Antibody side chains at the surface of a glutaredoxin domain

A site built largely of loops poses an awkward chemical problem. Exposed aromatic rings lie among charged side chains and bare backbone, so a binder has to cover the greasy parts while compensating polar groups for the water they lose. The target here, a glutaredoxin domain-containing protein from Actinomycetota, presented such a surface to an antibody Fv.

Target sequence: MTQGTPTQVDLYWRPGCGFCSSLRRQLDKLSIERVEHDIWDDPSHAAVVRQHADGNETVPTVVVGDVGMVNPSAAELVAHLAQHAPHLLPDGVEAPQPGAVGRALGKIFR

Starting antibody: VH: QITLKESGPTLVKPTQTLTLTCTFSGFSLETDDVLLSWIRQPPGKALEWLASIWKSGPYSYNPSLKSRLTVTKDTSKNQVVLTMTNMDPVDTATYYCARLFDWSFDYWGQGTLVTVSS VL: DIQMTQSPSSLSTSVGDRVTITCRASQDIFSKLAWYQQKPGKAPKLLIYDASSLQSGVASRFSGSGSGTDFTFTISSLQPEDVATYFCQQSFTKHFTFGQGTKLEIK

In silico complex, binder last:
């Protein structure tokens, strides 16, 4: 269980990104801790995004362990954490209903 | 309603320091994830980005002009100030402030022409 | 820094014609490109962001395409009010750069 167990949520973003601002605000409301990486500030952060976004630099991108989620909603991130890294969710934050998550899960879990 | 307006001198002598103020409304550098940038355009020539500032202060400077540029903010007045030292006639341009959001400059001030001549 | 090169530098065509302007980046910028319209004595106006997304309030005759290094801006049917200079701009790096512009006129 030591190898491949996620230890943190990595959020890749940049200043002036509206979707990034929206996601960050929602994660603050949910008290979801994460490490934030500005892709304009360090080119290595942009390279991580390209690894998960089929060579694109789409932000926000959230990485948990080996799984990258491109432009996820807060609900999609919570669903992923609840299933695969529940130790990264604050107490009282619950996964959304399966129907709302199921249609989006192919993008998140791949 | 988002607005930006540039103010400052329109005539500057060579070697003097230019100080321009951008006064904005309809958004907040403290609460919105946006940048406010200075961009200039010499008559008949291309736009040239100068500097960007955001909630944490100065963010980036044009590398070819970095030693001459300082950008600061006064959030209590919704103002950003550009200082450019050692002005030269080649710096004659219209100076704009613009908001950067979603990878692009979505709102611009009307610009102010600064002429540098003796 | 990333150099942006536009073609053509000027263009004269008729109302109703399709207009195509190209922009080439000196390196891969993925989709991080915007197009602006600038009328004489006015500030630029954002038309297209992220290579192909239409800015709110902008007429649907304007469009953009491309990725990587080669980008195209199109006006599907030129209108008299479209007389302006058009610029591309990259936002792949925090050192933003603009194309030199394409001046569009009506015959």
């Amino acid at each position: 269980m030591t190898q491949g167990t996620p230890t943190q949520v990595d959020l890749y973003w940049r200043p002036g990104c509206g979707f990034c601002s929206s996601l960050r605000r929602q994660l603050d409301k949910l008290s979801i801790e994460r490490v934030e990486h500005d892709i304009w500030d360090d080119p290595s952060h942009a390279a991580v995004v390209r690894q998960h976004a089929d060579g694109n630099e789409t932000v926000p991108t959230v990485v948990v362990g080996d799984v990258g989620m491109v432009n996820p909603s807060a609900a999609e991130l919570v669903a992923h954490l609840a299933q695969h890294a529940p130790h990264l969710l604050p107490d009282g934050v619950e996964a959304p209903q399966p129907g709302a998550v199921g249609r989006a899960l192919g993008k998140i879990f791949r | 309603q988002i607005t930006l307006k540039e103010s400052g001198p329109t005539l500057v002598k060579p070697t003097q320091t230019l100080t321009l103020t951008c006064t904005f409304s309809g958004f907040s550098l403290e609460t919105d994830d946006v940048l406010l940038s200075w961009i200039r355009q010499p008559p008949g020539k291309a736009l040239e980005w100068l500097a960007s500032i955001w909630k944490s202060g100065p963010y980036s400077y044009n590398p070819s002009l970095k030693s001459r540029l300082t950008v600061t903010k006064d959030t209590s007045k919704n103002q950003v100030v550009l200082t450019m030292t050692n002005m030269d006639p080649v710096d004659t341009a219209t100076y704009y402030c613009a908001r950067l959001f979603d990878w692009s400059f979505d709102y611009w001030g009307q610009g102010t022409l600064v002429t540098v001549s003796s | 820094d990333i150099q942006m090169t536009q073609s053509p530098s000027s263009l004269s065509t008729s109302v109703g014609d399709r207009v195509t302007i190209t922009c080439r980046a000196s390196q891969d910028i993925f989709s991080k490109l915007a197009w602006y319209q600038q009328k004489p004595g006015k500030a630029p106006k954002l038309l297209i962001y992220d290579a192909s997304s239409l800015q709110s309030g902008v007429a649907s005759r304007f469009s953009g395409s491309g990725s990587g290094t080669d980008f195209t801006f199109t006006i599907s049917s030129l209108q008299p009010e479209d007389v302006a200079t058009y610029f591309c701009q990259q936002s792949f790096t925090k050192h933003f750069t603009f194309g030199q512009g394409t001046k569009l006129e009506i015959k």

Residues were numbered sequentially along each chain, without an antibody numbering scheme. All structures and shifts in binding were computed, and none was checked by experiment.

The first mutant carried heavy-chain W103G, in CDR-H3, where the tryptophan had rested against the target's Arg14, Trp40 and Val59. Predicted binding improved, and the change was kept. Glycine only grazed Arg14 and Trp40, while heavy-chain Asp33 gained a hydrogen bond to target Ser21. The large ring may have cost more in crowding than it returned in contact.

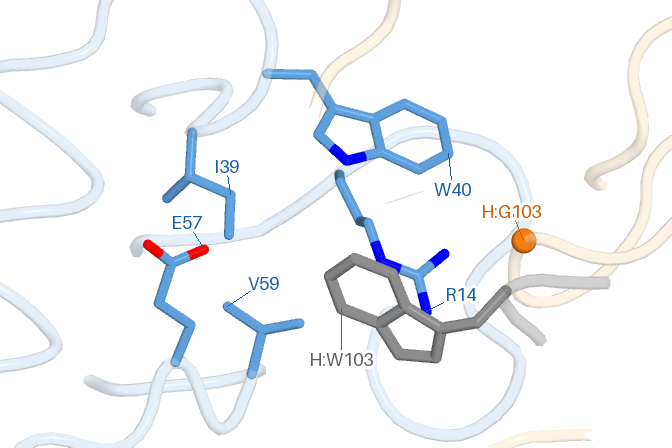
Heavy-chain W103G, with the old side chain in gray, the new residue in orange and target residues, including Arg14, Trp40 and Val59, in blue. These views use one predicted model apiece and draw its polar contacts as dashes; the description keeps to bonds found in a majority of the models.

Light-chain F30V shortened a CDR-L1 residue that had leaned on target Arg50. Against the best design so far, predicted binding was essentially unchanged, so phenylalanine stayed. Valine touched target Asn56 instead, and light-chain Lys32 gained a hydrogen bond to the backbone of target Glu57, apparently an even trade.

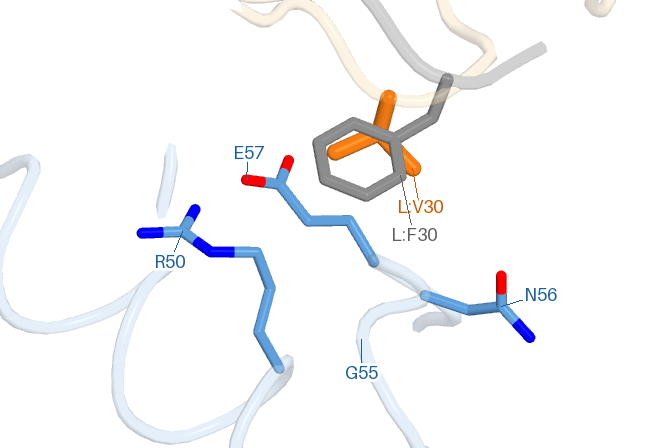
Light-chain F30V beside target Arg50, Gly55, Asn56 and Glu57.

In CDR-H3, heavy-chain D102S replaced an aspartate that had formed a salt bridge with target Arg14 and a backbone-to-backbone hydrogen bond with target Gly16. The change reduced predicted binding and was dropped. The mutant could not be placed reliably on the target, so loss of the negative charge was only a plausible explanation.

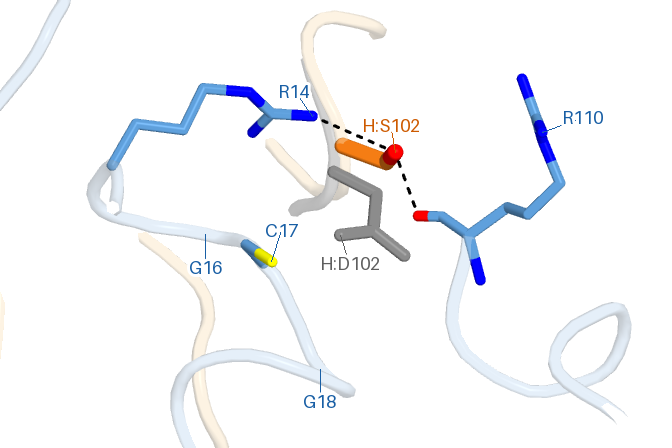
Heavy-chain D102S with target Arg14, Gly16, Cys17 and Gly18.

Heavy-chain G103R put a long, positive side chain where glycine had just brushed target Arg14 and Trp40. Predicted binding was reduced, and glycine remained. Arginine contacted both residues and paired with target Glu57, but brought its charge close to that of Arg14. Hydrogen bonds from heavy-chain Asp33 to target Gly16 and from light-chain Ser91 to Trp40 disappeared. As with tryptophan, bulk seemed unwelcome, here probably compounded by repulsion.

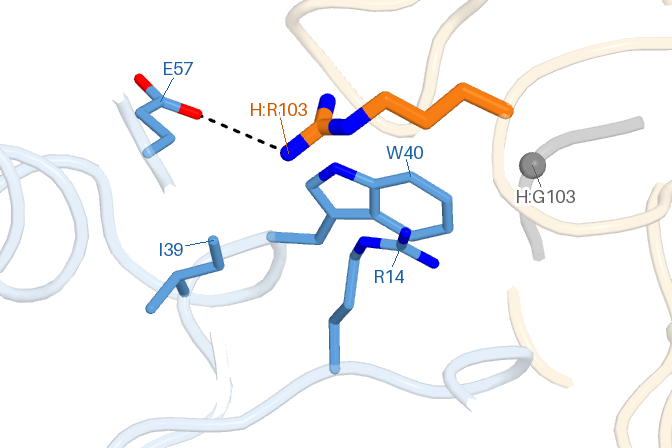
Heavy-chain G103R among target Arg14, Ile39, Trp40 and Glu57.

With heavy-chain D102Y, an aromatic ring replaced the aspartate that had engaged target Arg14 and Gly16. Predicted binding was sharply reduced, and the mutant was set aside. No dependable model of the complex emerged, though adding bulk while removing charge could explain why tyrosine fared worse than serine.

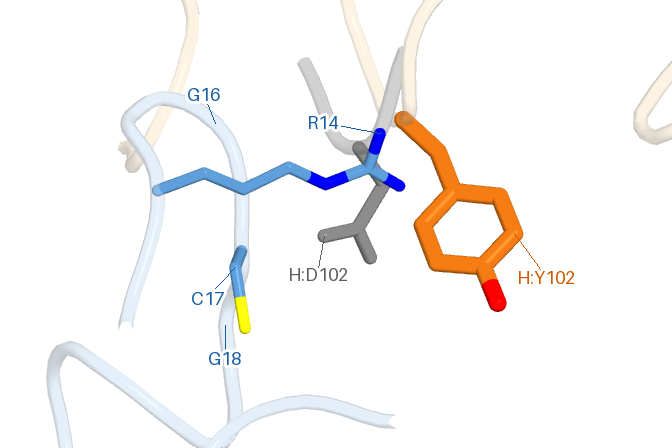
Heavy-chain D102Y near target Arg14, Gly16, Cys17 and Gly18.

Light-chain F30E substituted an acid for the phenylalanine lying against target Arg50. This greatly improved predicted binding, and the mutant became the best design so far. Glutamate lay along target Asn56 and hydrogen-bonded to the backbone of Glu57, which neither the phenylalanine nor the valine side chain could do. That bond may have driven the gain, although other contacts shifted too. Light-chain Phe92 took over from Ser91 in making a backbone hydrogen bond to target Trp40, heavy-chain Asp33 lost its bond to target Gly16, and heavy-chain Asp102 lost its salt bridge to target Arg14.

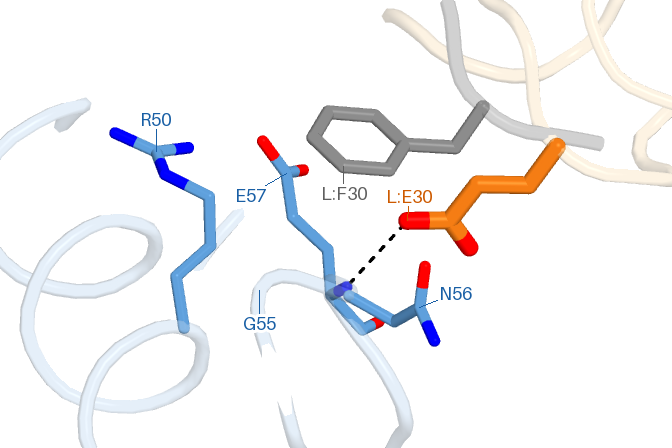
Light-chain F30E with target Arg50, Gly55, Asn56 and Glu57.

Light-chain E30N exchanged that glutamate, with its contacts to target Asn56 and Glu57, for a shorter, neutral amide. Predicted binding was reduced, so glutamate was retained. Asparagine touched Glu57 without bonding to its backbone, and the hydrogen bond to target Trp40 reverted from light-chain Phe92 to Ser91. Polarity alone seemed insufficient without glutamate's reach or charge.

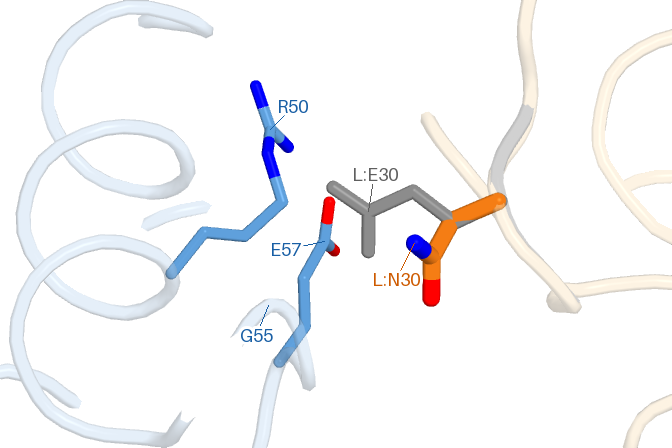
Light-chain E30N near target Arg50, Gly55 and Glu57, with the earlier binder laid onto the new pose.

Heavy-chain D33N neutralized a CDR-H1 aspartate that, at this stage, hydrogen-bonded to target Ser21 and paired with target Arg25. It left predicted binding about the same and was not adopted. Asparagine bonded to the backbone of target Gly16 and Cys17, heavy-chain Phe101 reached target Arg110, and heavy-chain Asp102 regained its salt bridge. These contacts probably offset those surrendered.

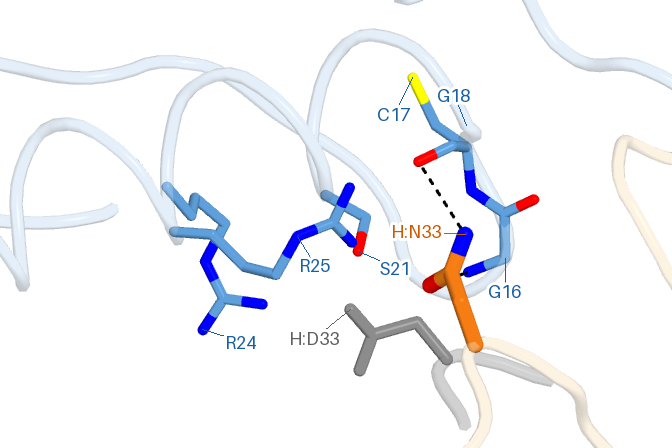
Heavy-chain D33N with target Gly16, Cys17, Ser21, Arg24 and Arg25.

In CDR-L3, light-chain K94Y replaced a lysine that had lain against target Trp40 and formed a salt bridge with target Asp41. A large reduction in predicted binding followed, and lysine stayed. The mutant's pose was too uncertain to interpret, but a rigid, neutral ring would be a poor mimic of a flexible chain with a charged tip.

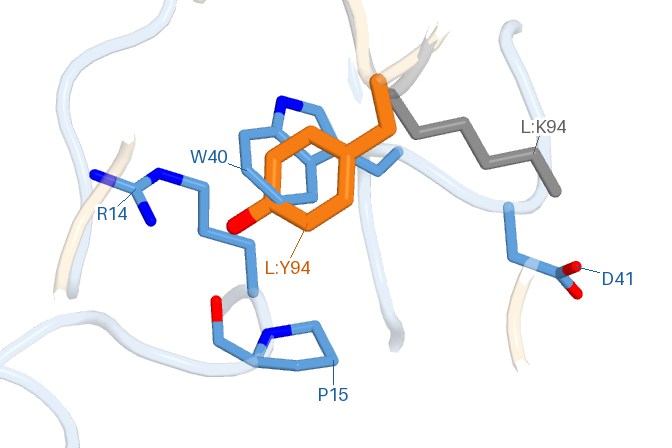
Light-chain K94Y laid onto the earlier design's pose, with target Arg14, Pro15, Trp40 and Asp41.

Heavy-chain Y59W enlarged a CDR-H2 tyrosine that had nestled against target Pro15, Asp38 and Trp40 and hydrogen-bonded to Asp38. Predicted binding was greatly reduced, and the change was discarded. No trustworthy pose was obtained. Tryptophan lacks the hydroxyl and may have been too broad for the space.

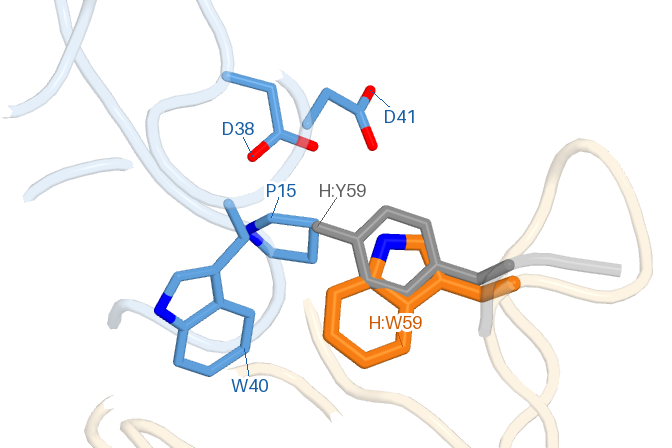
Heavy-chain Y59W beside target Pro15, Asp38, Trp40 and Asp41.

Light-chain K94I put a branched hydrocarbon in place of the lysine spanning target Trp40 and Asp41. Predicted binding was strongly reduced, so lysine was again retained. Isoleucine still touched Trp40 but offered nothing to Asp41. Together with the tyrosine result, this suggested that hydrophobic contact could not substitute for lysine's charge and flexibility.

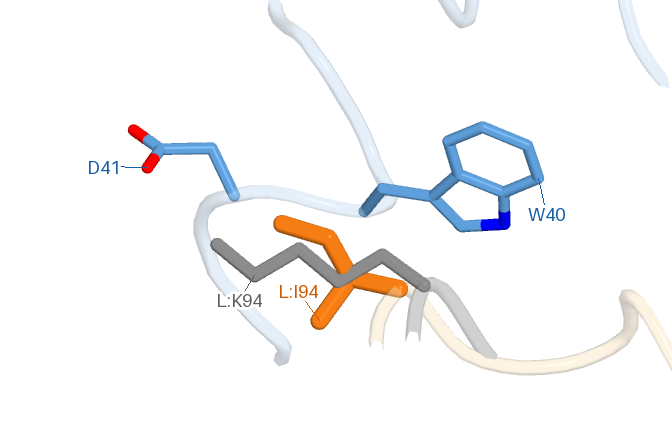
Light-chain K94I with target Trp40 and Asp41.

Heavy-chain W54Y trimmed the CDR-H2 ring that had covered target Trp13 and Pro15. Predicted binding improved, and this change joined heavy-chain W103G and light-chain F30E in the best design so far. Tyrosine kept both partners, while heavy-chain Asp33 recovered its hydrogen bond to the backbone of target Gly16. The smaller ring may have let the neighboring loop settle more favorably.

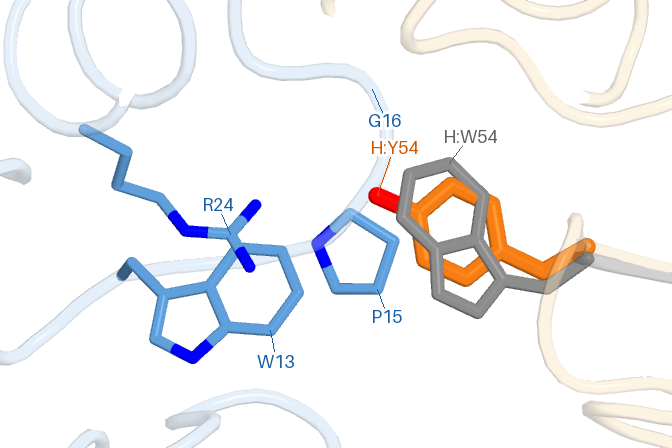
Heavy-chain W54Y with target Trp13, Pro15, Gly16 and Arg24.

Also in CDR-H2, heavy-chain G57K added a charged side chain where glycine had made no consistent contact with the target. Predicted binding was effectively unchanged, and glycine was kept. Lysine found no lasting partner either, presumably remaining in solvent.

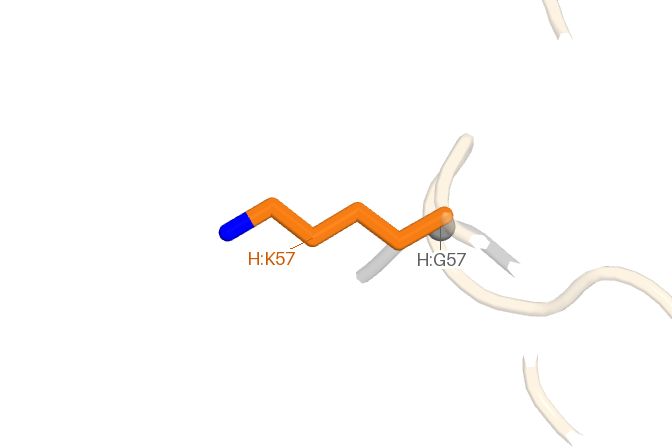
Heavy-chain G57K, with no target residue near enough to be drawn.

Heavy-chain D102W replaced an aspartate that now hydrogen-bonded to the backbone of target Gly16 and Gly18. The mutant showed much reduced predicted binding and went no further. Tryptophan preserved the main-chain bond to Gly16 and pressed against target Gly18 and Phe19, but the hydrogen bond to Gly18 vanished, as did heavy-chain Phe101's contact with that residue. Taken with serine and tyrosine, this pointed to a preference for a compact acid, with large rings especially disruptive.

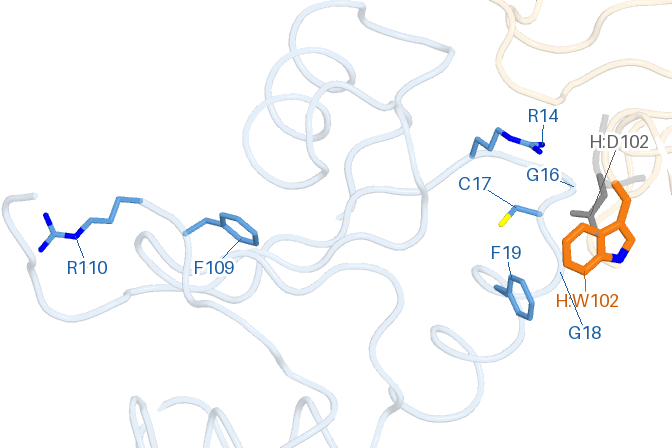
Heavy-chain D102W among target Arg14, Gly16, Cys17, Gly18 and Phe19.

Light-chain S91G removed a CDR-L3 side chain at a position in only glancing contact with target Trp40. Predicted binding stayed about level, and serine remained. Glycine was similarly peripheral. Light-chain Lys32 approached the like-charged target Arg14, and light-chain Lys94 swapped its salt bridge for a hydrogen bond to the Trp40 backbone. Lysine's value may therefore have extended beyond one particular ion pair.

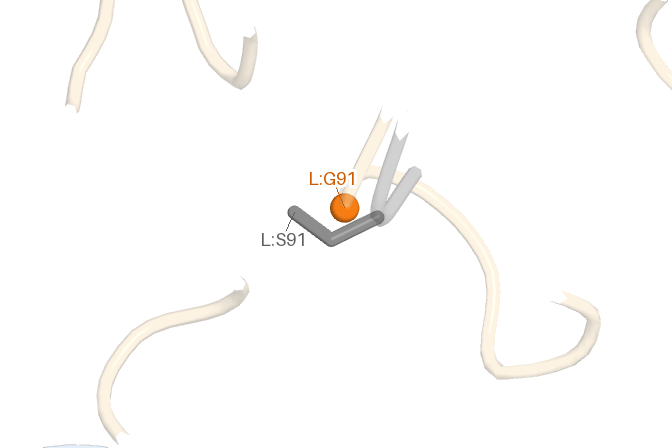
Light-chain S91G, with no target residue within drawing distance.

Heavy-chain Y59A cut back to a methyl group the tyrosine that had met target Pro15, Asp38 and Trp40. Predicted binding was severely reduced, and the change was rejected. Alanine made no persistent target contact, and light-chain Lys94 again traded its salt bridge for a bond to the Trp40 backbone. Because that trade had been tolerated in the preceding mutant, the missing ring and hydroxyl were the likelier cause.

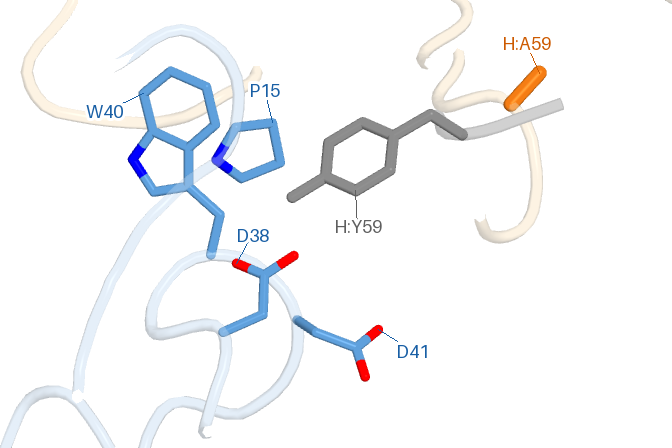
Heavy-chain Y59A with target Pro15, Asp38, Trp40 and Asp41.

The best design overall combined heavy-chain W54Y/W103G with light-chain F30E. Its predicted binding was greatly improved over the start, and its interface was modelled with confidence.

Final antibody: VH: QITLKESGPTLVKPTQTLTLTCTFSGFSLETDDVLLSWIRQPPGKALEWLASIYKSGPYSYNPSLKSRLTVTKDTSKNQVVLTMTNMDPVDTATYYCARLFDGSFDYWGQGTLVTVSS VL: DIQMTQSPSSLSTSVGDRVTITCRASQDIESKLAWYQQKPGKAPKLLIYDASSLQSGVASRFSGSGSGTDFTFTISSLQPEDVATYFCQQSFTKHFTFGQGTKLEIK

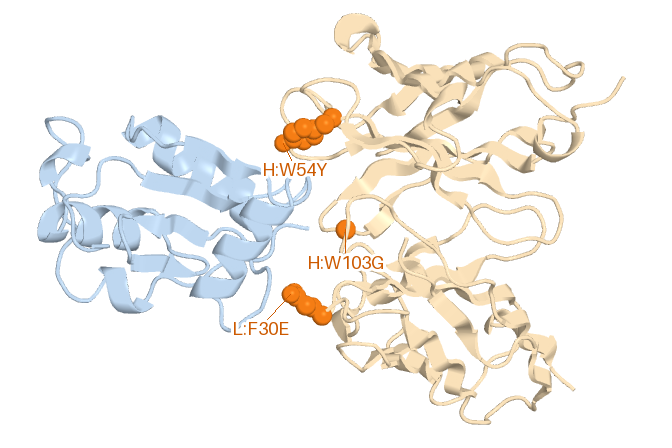
The whole final complex, with the target in pale blue, the binder in pale orange and the side chains that differ from the start as orange spheres.

The predictions favored a binder that surrounded target Pro15 and Trp40 while hydrogen-bonding to nearby loop backbone. Heavy-chain Tyr59 touched both and bonded to target Asp38, and neither a larger ring nor a methyl group could replace it. At heavy-chain position 54, tyrosine suited target Trp13 and Pro15 better than tryptophan did. Heavy-chain Leu35, Leu100 and Phe101 and light-chain Phe92 and Phe96 supplied further contact, though they were never varied.

Among charged residues, the predictions favored light-chain Lys94 beside target Trp40 and Asp41, heavy-chain Asp102 at the backbone of target Gly16 and Gly18, and light-chain Glu30 reaching the backbone of target Glu57. Heavy-chain position 33 accepted either aspartate or asparagine, and the changes at heavy-chain 57 and light-chain 91 mattered little. The choices to avoid, by these predictions, were neutral replacements for those three favored charges and bulky side chains at heavy-chain 102 or 103, the latter being best served by glycine.